Target, a DUF861 domain-containing protein from Actinomycetota: MSSRILWSSGTLEHESLPDGQVREGSPTTAVWEAPVADLSCGLWEHTVGVSTDVESAEIFVVLSGRARIEIEGQDPLEVGPGDVVELAAGARTVWHVSQTLRKFWVMP
Starting binder, a nanobody: EVQLVESGGGLVQPGGSLRLSCAASGRTSSINNMGWYRQAPGKGRELVAGIIIPGGSTGYADSVKGRFTISRDNAKNTLYLQMNSLRPEDTAVYYCAFSRIKYFMTRPSLYSYWGQGTLVTVSS

No laboratory binding data stand behind these notes; structures and effects alike are computed. Each chain is numbered sequentially from its first residue, not by an antibody scheme.

In the starting model, CDR3 did most of the work. The binder's Tyr103 packed against the target's Val31, Trp44, Lys103 and Trp105, and Ile101 lay against the target's Val31 and Glu33. Acids surrounded this patch: the binder's Lys102 bridged the target's Glu55 and Glu58, Arg107 paired with Glu13, and framework Lys65 paired with Asp19. Phe104 covered the target's Pro18, and Thr106 bonded to Glu15. CDR2 added Pro54 on the target's Val54 and Ser57 on Gln21. This design was the first current lead.

## Candidate 1: positions 101 and 103

This candidate carried valine in place of Ile101 and arginine in place of Tyr103, both in CDR3. Ile101 packed on the target's Val31 and Glu33. Tyr103 packed on Val31, Trp44, Lys103 and Trp105, and hydrogen-bonded to Glu58 and Lys103. In the double mutant, predicted target binding was greatly diminished, and the starting design stayed the current lead. Neither new residue could be placed with confidence. Arginine probably hurt by giving up the aromatic ring; valine's share is unknown.

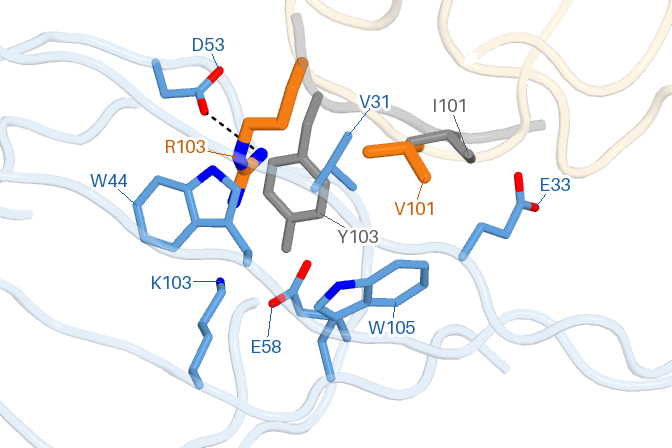
Arginine in place of Tyr103 and valine in place of Ile101, old side chains gray and new ones orange, near the target's Val31, Trp44, Glu58 and Lys103 in blue. Throughout, dashed lines are the polar contacts of just the one model drawn; some don't hold up in repeat predictions, and the text doesn't count them.

## Candidate 2: positions 32 and 110

The mutations were alanine in place of Asn32, in CDR1, and isoleucine in place of Leu110, in CDR3. Asn32 lightly touched the target's Ser56 and Met107; Leu110 grazed Val31. According to the prediction, the pair made the binder much worse at holding the target, and the lead was unchanged. Ala32 kept a faint touch on Ser56, and Ile110 still grazed Val31. Nearby, the binder's Lys102 exchanged the target's Glu58 for Asp53 and lost its packing on Ser56 and Met107. These shifts do not fully explain so large a fall.

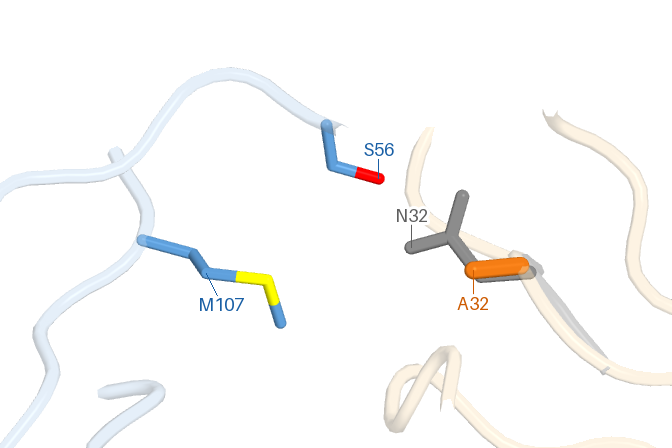
Alanine in place of Asn32, with the target's Ser56 and Met107.

## Candidate 3: positions 103 and 107

Here proline stood in place of Tyr103, the central aromatic described above, and lysine in place of Arg107. Arg107 packed on the target's Glu13, formed a salt bridge with it, and hydrogen-bonded to the backbone of Val31. Computed against the current lead, the double mutant was strongly negative for binding and was set aside. The model gave no trustworthy position for either residue. Proline has neither tyrosine's ring nor its hydroxyl, which is a likely part of the loss.

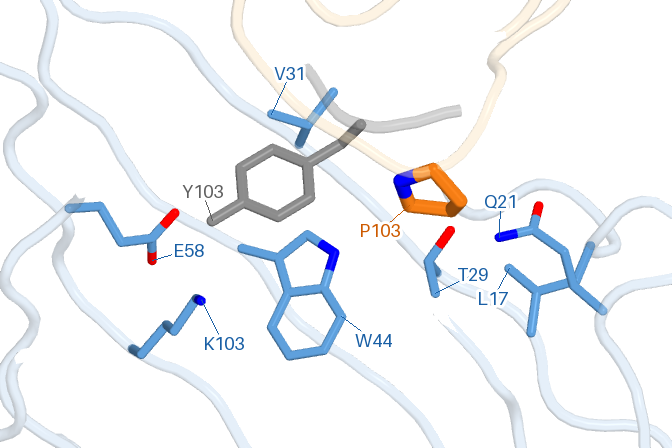
Proline in place of Tyr103, with the target's Val31, Trp44, Glu58 and Lys103 among the residues drawn.

## Candidate 4: positions 32 and 107

Arginine in place of Asn32 was joined by glutamate in place of Arg107. Asn32 only brushed the target's Ser56 and Met107, while Arg107 held Glu13. As a result of the two mutations, predicted affinity toward the target was heavily lost, so the lead stood. Neither side chain settled into a reliable pose. Glutamate would bring negative charge toward the target's Glu13 and Glu15, a plausible source of repulsion.

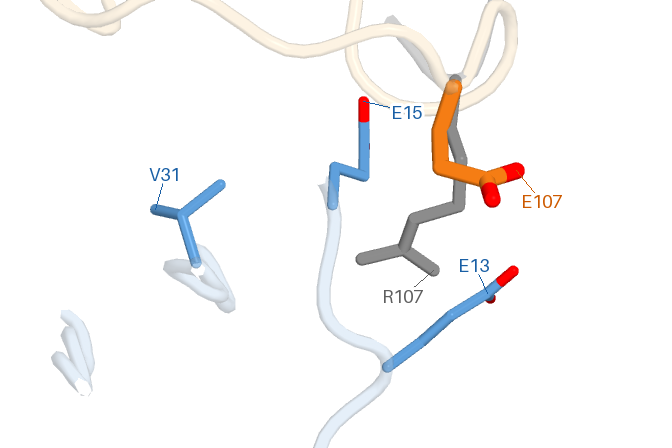
Glutamate in place of Arg107, laid onto the earlier design's pose, with the target's Glu13, Glu15 and Val31.

## Candidate 5: positions 57 and 107

This candidate had isoleucine in place of Ser57, in CDR2, and lysine in place of Arg107. Ser57 packed on the target's Gln21; Arg107 held Glu13 and the backbone of Val31. In the double mutant, predicted target binding was enhanced, and it became the current lead. Ile57 still packed on Gln21, and Lys107 kept Glu13 but not the Val31 bond. The binder's Tyr103 gained packing on the target's Met107, Lys102 moved its salt bridge from Glu58 to Asp53, and Lys65 lost Asp19. Isoleucine's larger nonpolar surface may have helped, but the pair does not isolate it.

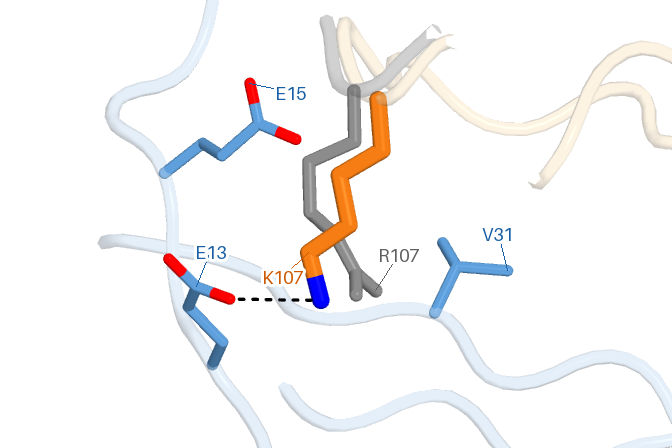
Lysine in place of Arg107, with the target's Glu13, Glu15 and Val31.

## Candidate 6: positions 101 and 105

Leucine replaced isoleucine, in place of Ile101, and serine came in place of Met105, also in CDR3. In the current lead, Ile101 packed on the target's Glu33 and Trp105, and Met105 grazed Glu15. According to the prediction, these mutations made the binder far worse at holding the target, and the lead was kept. Neither new residue held a steady contact, and the binder's Tyr103 lost Met107. Leucine matches isoleucine closely in size and polarity, so simple chemistry does not explain the drop.

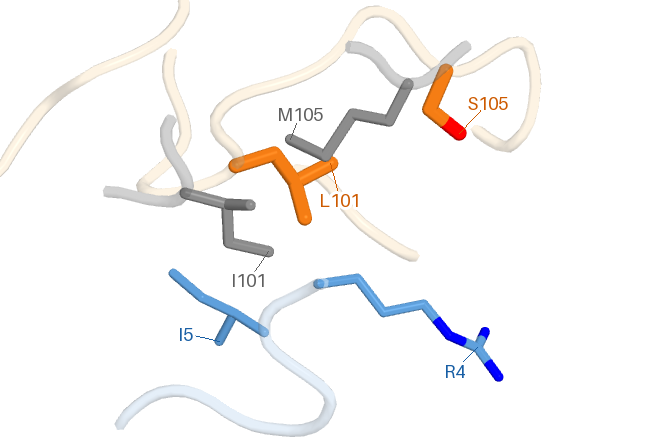
Leucine in place of Ile101 and serine in place of Met105, the old binder laid onto the new pose, with the target's Arg4 and Ile5.

## Candidate 7: positions 101 and 104

Tyrosine in place of Ile101 was combined with serine in place of Phe104. Ile101 packed on the target's Glu33 and Trp105; Phe104 covered Pro18. Computed against the current lead, the outcome was strongly negative for binding, and nothing was carried forward. Both new residues lacked a dependable placement. Serine is small and polar, so it probably gave up nonpolar cover over Pro18.

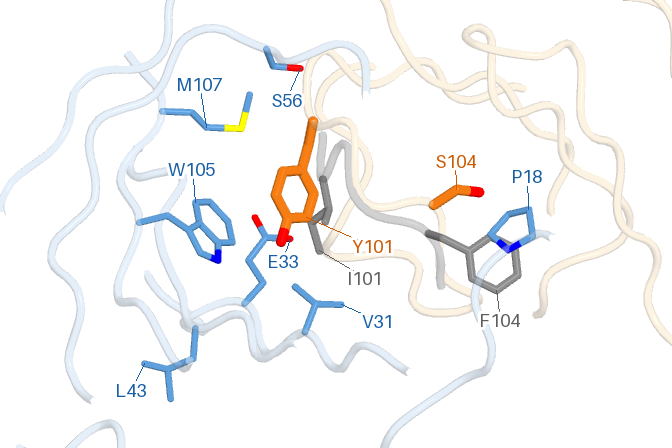
Tyrosine in place of Ile101 and serine in place of Phe104, with the target's Pro18, Glu33 and Trp105 among the residues drawn.

## Candidate 8: positions 52 and 105

Lysine in place of Ile52, in CDR2, came with serine in place of Met105. Ile52 merely grazed the target's Gln21, and Met105 grazed Glu15. As a result of the two mutations, predicted affinity toward the target was gained, and this became the current lead. Lys52 formed a salt bridge with the target's Asp53, and Ser105 a hydrogen bond to Glu15. The binder's Lys102 returned from Asp53 to Glu58 and bonded to the backbone of Ser56. Opposite charges offer a likely reason for Lys52's benefit, though Ser105 may share it.

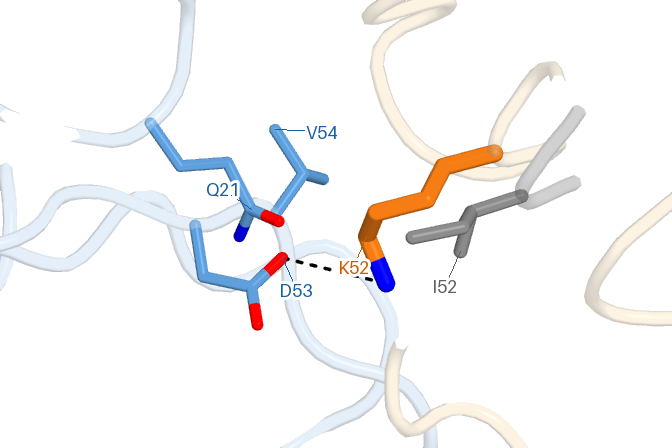
Lysine in place of Ile52, with the target's Gln21, Asp53 and Val54.

## Candidate 9: positions 101 and 103

The mutations were tyrosine in place of Ile101 and phenylalanine in place of Tyr103. Ile101 packed on the target's Glu33 and Trp105; Tyr103 packed on the central patch and hydrogen-bonded to Glu58 and Lys103. In the double mutant, predicted target binding was greatly diminished, leaving the lead in place. Tyr101 kept both contacts, and Phe103 kept its packing but lost the hydrogen bonds. The contacts do not show which change was responsible.

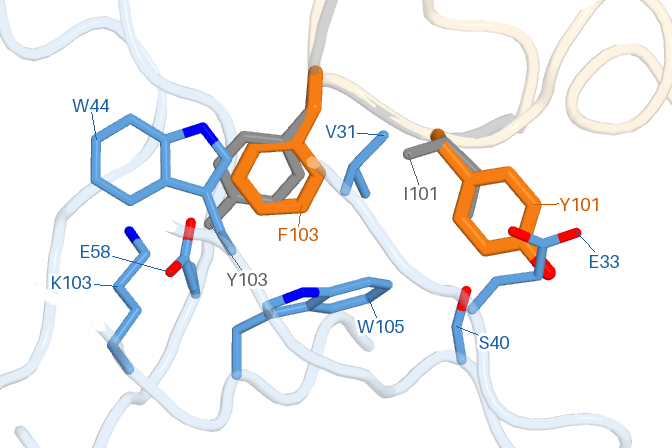
Phenylalanine in place of Tyr103 and tyrosine in place of Ile101, with the target's Val31, Trp44, Glu58 and Lys103 among the residues drawn.

## Candidate 10: positions 59 and 105

Alanine in place of Gly59, in CDR2, was paired with arginine in place of Ser105. Gly59 grazed the target's Pro18; Ser105 hydrogen-bonded to Glu15. According to the prediction, the pair made the binder much worse at holding the target, and the lead remained. Ala59 made no steady contact. Arg105 packed on the target's Glu15, Ala30 and Val31, while the binder's Lys102 lost its bond to the backbone of Ser56. Arginine's charge should suit Glu15, so its bulk may be the difficulty, but this is uncertain.

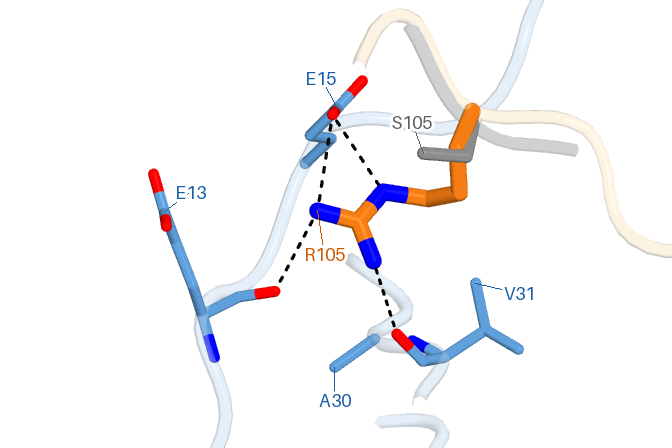
Arginine in place of Ser105, with the target's Glu13, Glu15, Ala30 and Val31.

## Candidate 11: positions 59 and 103

Phenylalanine was placed at two sites, in place of Gly59 and in place of Tyr103. Gly59 barely reached the target's Pro18, while Tyr103 held the central patch with packing and hydrogen bonds. Computed against the current lead, the double mutant was positive for binding and became the new lead. Phe59 packed on Pro18. Phe103 kept the target's Val31, Trp44, Lys103 and Trp105 and added packing on Glu58, without the hydrogen bonds. The new nonpolar surface over Pro18 is a likely contributor.

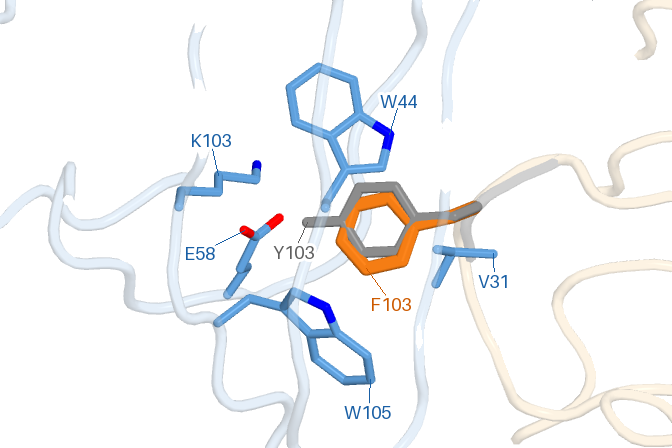
Phenylalanine in place of Tyr103, with the target's Val31, Trp44, Glu58, Lys103 and Trp105.

## Candidate 12: positions 105 and 110

Tyrosine in place of Ser105 accompanied alanine in place of Leu110. Ser105 hydrogen-bonded to the target's Glu15; Leu110 grazed Val31 and Glu33. As a result, predicted affinity toward the target was heavily lost, and the lead was retained. Tyr105 bonded to the backbone of the target's Glu13 and packed on Glu15 and Val31, but Ala110 reached nothing steadily. The binder's Lys102 lost its bond to the backbone of Ser56 and its packing on Glu58. Alanine's smaller side chain may have cost some contact.

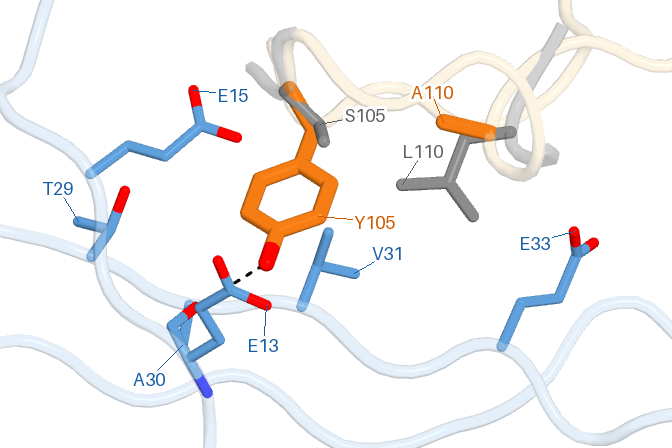
Tyrosine in place of Ser105 and alanine in place of Leu110, with the target's Glu13, Glu15, Val31 and Glu33 among the residues drawn.

## Candidate 13: positions 52 and 107

Asparagine in place of Lys52 was tried with arginine in place of Lys107. Lys52 bridged the target's Asp53. Lys107 bridged Glu15, packed on Glu13 and bonded to its backbone. In the double mutant, predicted target binding was diminished, and the lead held. Asn52 only grazed Asp53, and Arg107 made just light touches on Glu13, Glu15 and Val31. Neutral asparagine cannot form lysine's salt bridge, a probable part of the loss.

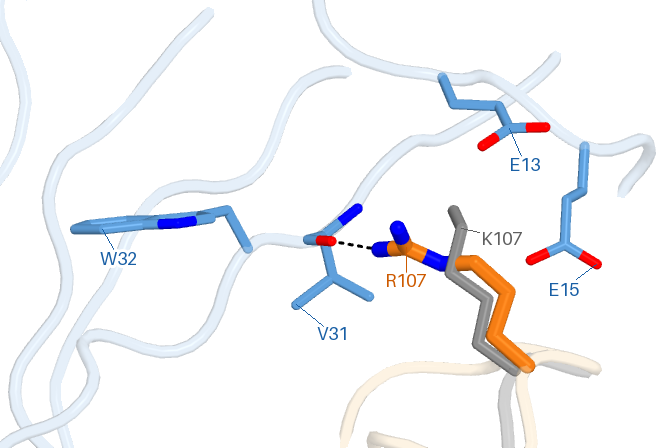
Arginine in place of Lys107, with the target's Glu13, Glu15, Val31 and Trp32.

## Candidate 14: positions 32 and 104

This candidate had threonine in place of Asn32 and valine in place of Phe104. Asn32 now hydrogen-bonded to the target's Ser56; Phe104 packed on Pro18. According to the prediction, the mutations made the binder far worse at holding the target, so neither was kept. Thr32 had no steady contact, while Val104 still packed on Pro18. The binder's Lys102 lost its bridge to Glu55 and its bond to the backbone of Ser56. Valine's smaller surface may have weakened the cover over Pro18.

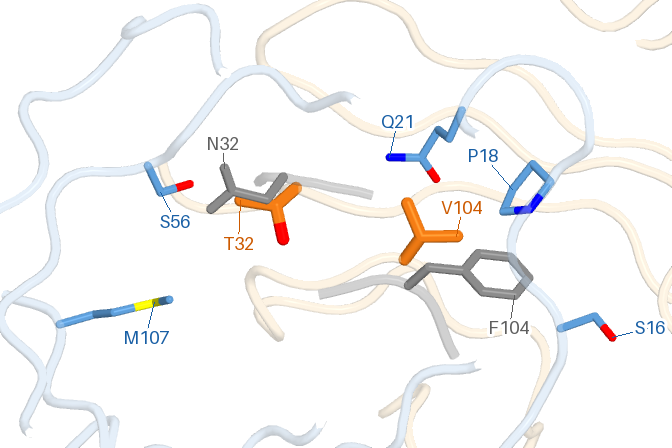
Valine in place of Phe104 and threonine in place of Asn32, with the target's Pro18, Ser56 and Met107 among the residues drawn.

## Candidate 15: positions 102 and 106

Isoleucine in place of Lys102 was joined by glycine in place of Thr106. Lys102 bridged the target's Glu55 and Glu58, bonded to the backbone of Ser56, and packed on Ser56, Glu58 and Met107. Thr106 held Glu15 through both backbone and side chain. Computed against the current lead, the outcome was negative for binding, and the lead stayed. Ile102 kept the packing alone, and Gly106 only the backbone bond. Isoleucine has no charge to pair with the two acids, which probably mattered.

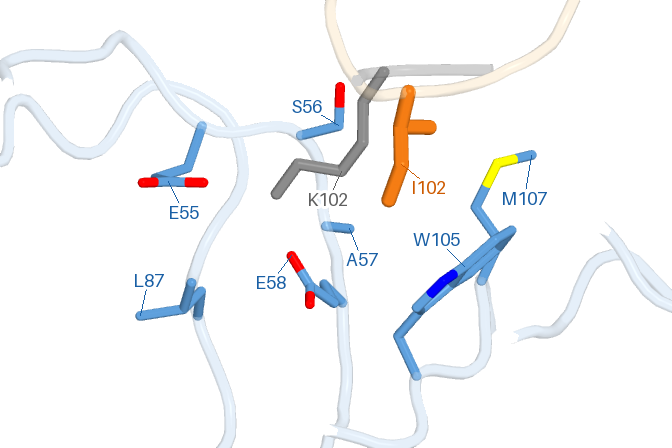
Isoleucine in place of Lys102, with the target's Glu55, Ser56, Glu58 and Met107 among the residues drawn.

## Candidate 16: positions 101 and 103

Tryptophan in place of Ile101 was combined with valine in place of Phe103. Ile101 packed on the target's Glu33; Phe103 packed on Val31, Trp44, Glu58, Lys103 and Trp105. As a result of the pair, predicted affinity toward the target was heavily lost, and the lead was unchanged. The model was unsure where either residue belonged. Valine is smaller than phenylalanine and has no ring, so it likely filled the central patch poorly.

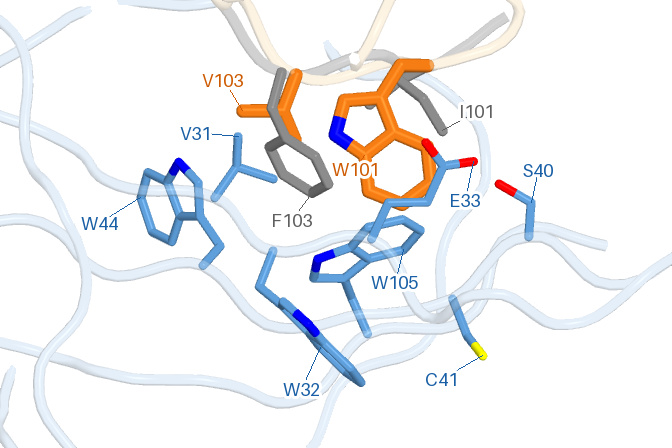
Tryptophan in place of Ile101 and valine in place of Phe103, with the target's Val31, Glu33, Trp44 and Trp105 among the residues drawn.

## Candidate 17: positions 55 and 103

Glutamine in place of Gly55, in CDR2, came with methionine in place of Phe103. Gly55 grazed the target's Val54, and Phe103 filled the central patch. In the double mutant, predicted target binding was greatly diminished, and the lead was kept. Gln55 gained a hydrogen bond to the target's Asp53 and packing on Val54. Met103 kept Val31, Trp44 and Trp105 but lost Glu58 and Lys103. Methionine is nonpolar yet not aromatic, which may be why it fell short.

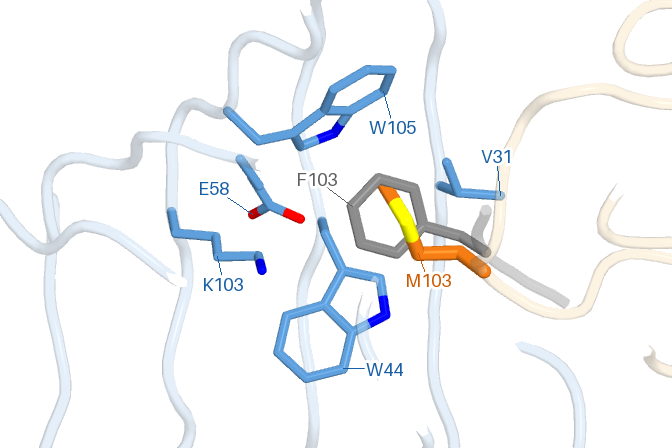
Methionine in place of Phe103, with the target's Val31, Trp44, Glu58, Lys103 and Trp105.

## Candidate 18: positions 103 and 106

Glutamate in place of Phe103 was paired with valine in place of Thr106. Phe103 packed across the central patch, and Thr106 bonded to the target's Glu15. According to the prediction, this made the binder much worse at holding the target, and the lead stood. Glu103 packed on the target's Val31 and Trp44 and hydrogen-bonded to Trp44, but sat near Asp53 and Glu58. Val106 kept only its backbone bond to Glu15. Repulsion between like charges around position 103 is the likely reason.

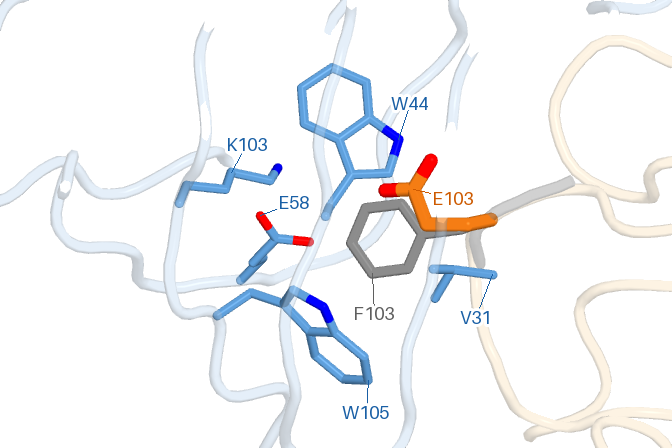
Glutamate in place of Phe103, with the target's Val31, Trp44, Glu58, Lys103 and Trp105.

## The final design

Candidate 11 was the overall best, predicted to be far better than the starting design. It differs by lysine in place of Ile52, isoleucine in place of Ser57, phenylalanine in place of Gly59 and of Tyr103, serine in place of Met105, and lysine in place of Arg107.

Final binder: EVQLVESGGGLVQPGGSLRLSCAASGRTSSINNMGWYRQAPGKGRELVAGIKIPGGITFYADSVKGRFTISRDNAKNTLYLQMNSLRPEDTAVYYCAFSRIKFFSTKPSLYSYWGQGTLVTVSS

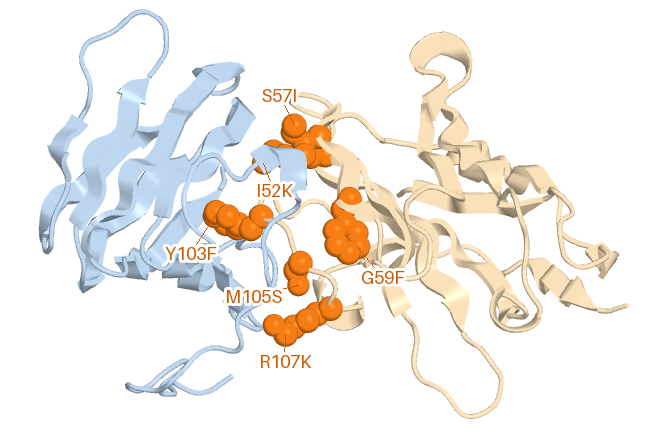
The whole final complex, target pale blue and binder pale orange, with the side chains that differ from the start as orange spheres.

## What this target wants from a binder

The predictions favor an aromatic residue at binder position 103, against the target's Val31, Trp44 and Trp105. Tyrosine and phenylalanine both served in leads, whereas arginine, proline, valine, methionine and glutamate appeared only in losing pairs. Isoleucine is favored at 101: valine, leucine, tyrosine and tryptophan all came in pairs that lost heavily, though none was tested alone.

Around that center, the predictions favor positive charge facing the target's acids: lysine at 102 for Glu55 and Glu58, at 52 for Asp53, and at 107 for Glu13 and Glu15. Negative charge at 103 or 107 is best avoided. Over the target's Pro18, phenylalanine is favored at 59 and 104, and isoleucine at 57 suits the neighboring Gly20 and Gln21. Near Glu15, serine at 105 and threonine at 106 are favored; the larger arginine and tyrosine at 105 fell in losing pairs.

Asn32 and Leu110 also look worth keeping, since every pair that changed either one lost heavily, though their modest contacts do not explain why. Because all these mutations came in pairs, each lesson about a single position remains provisional.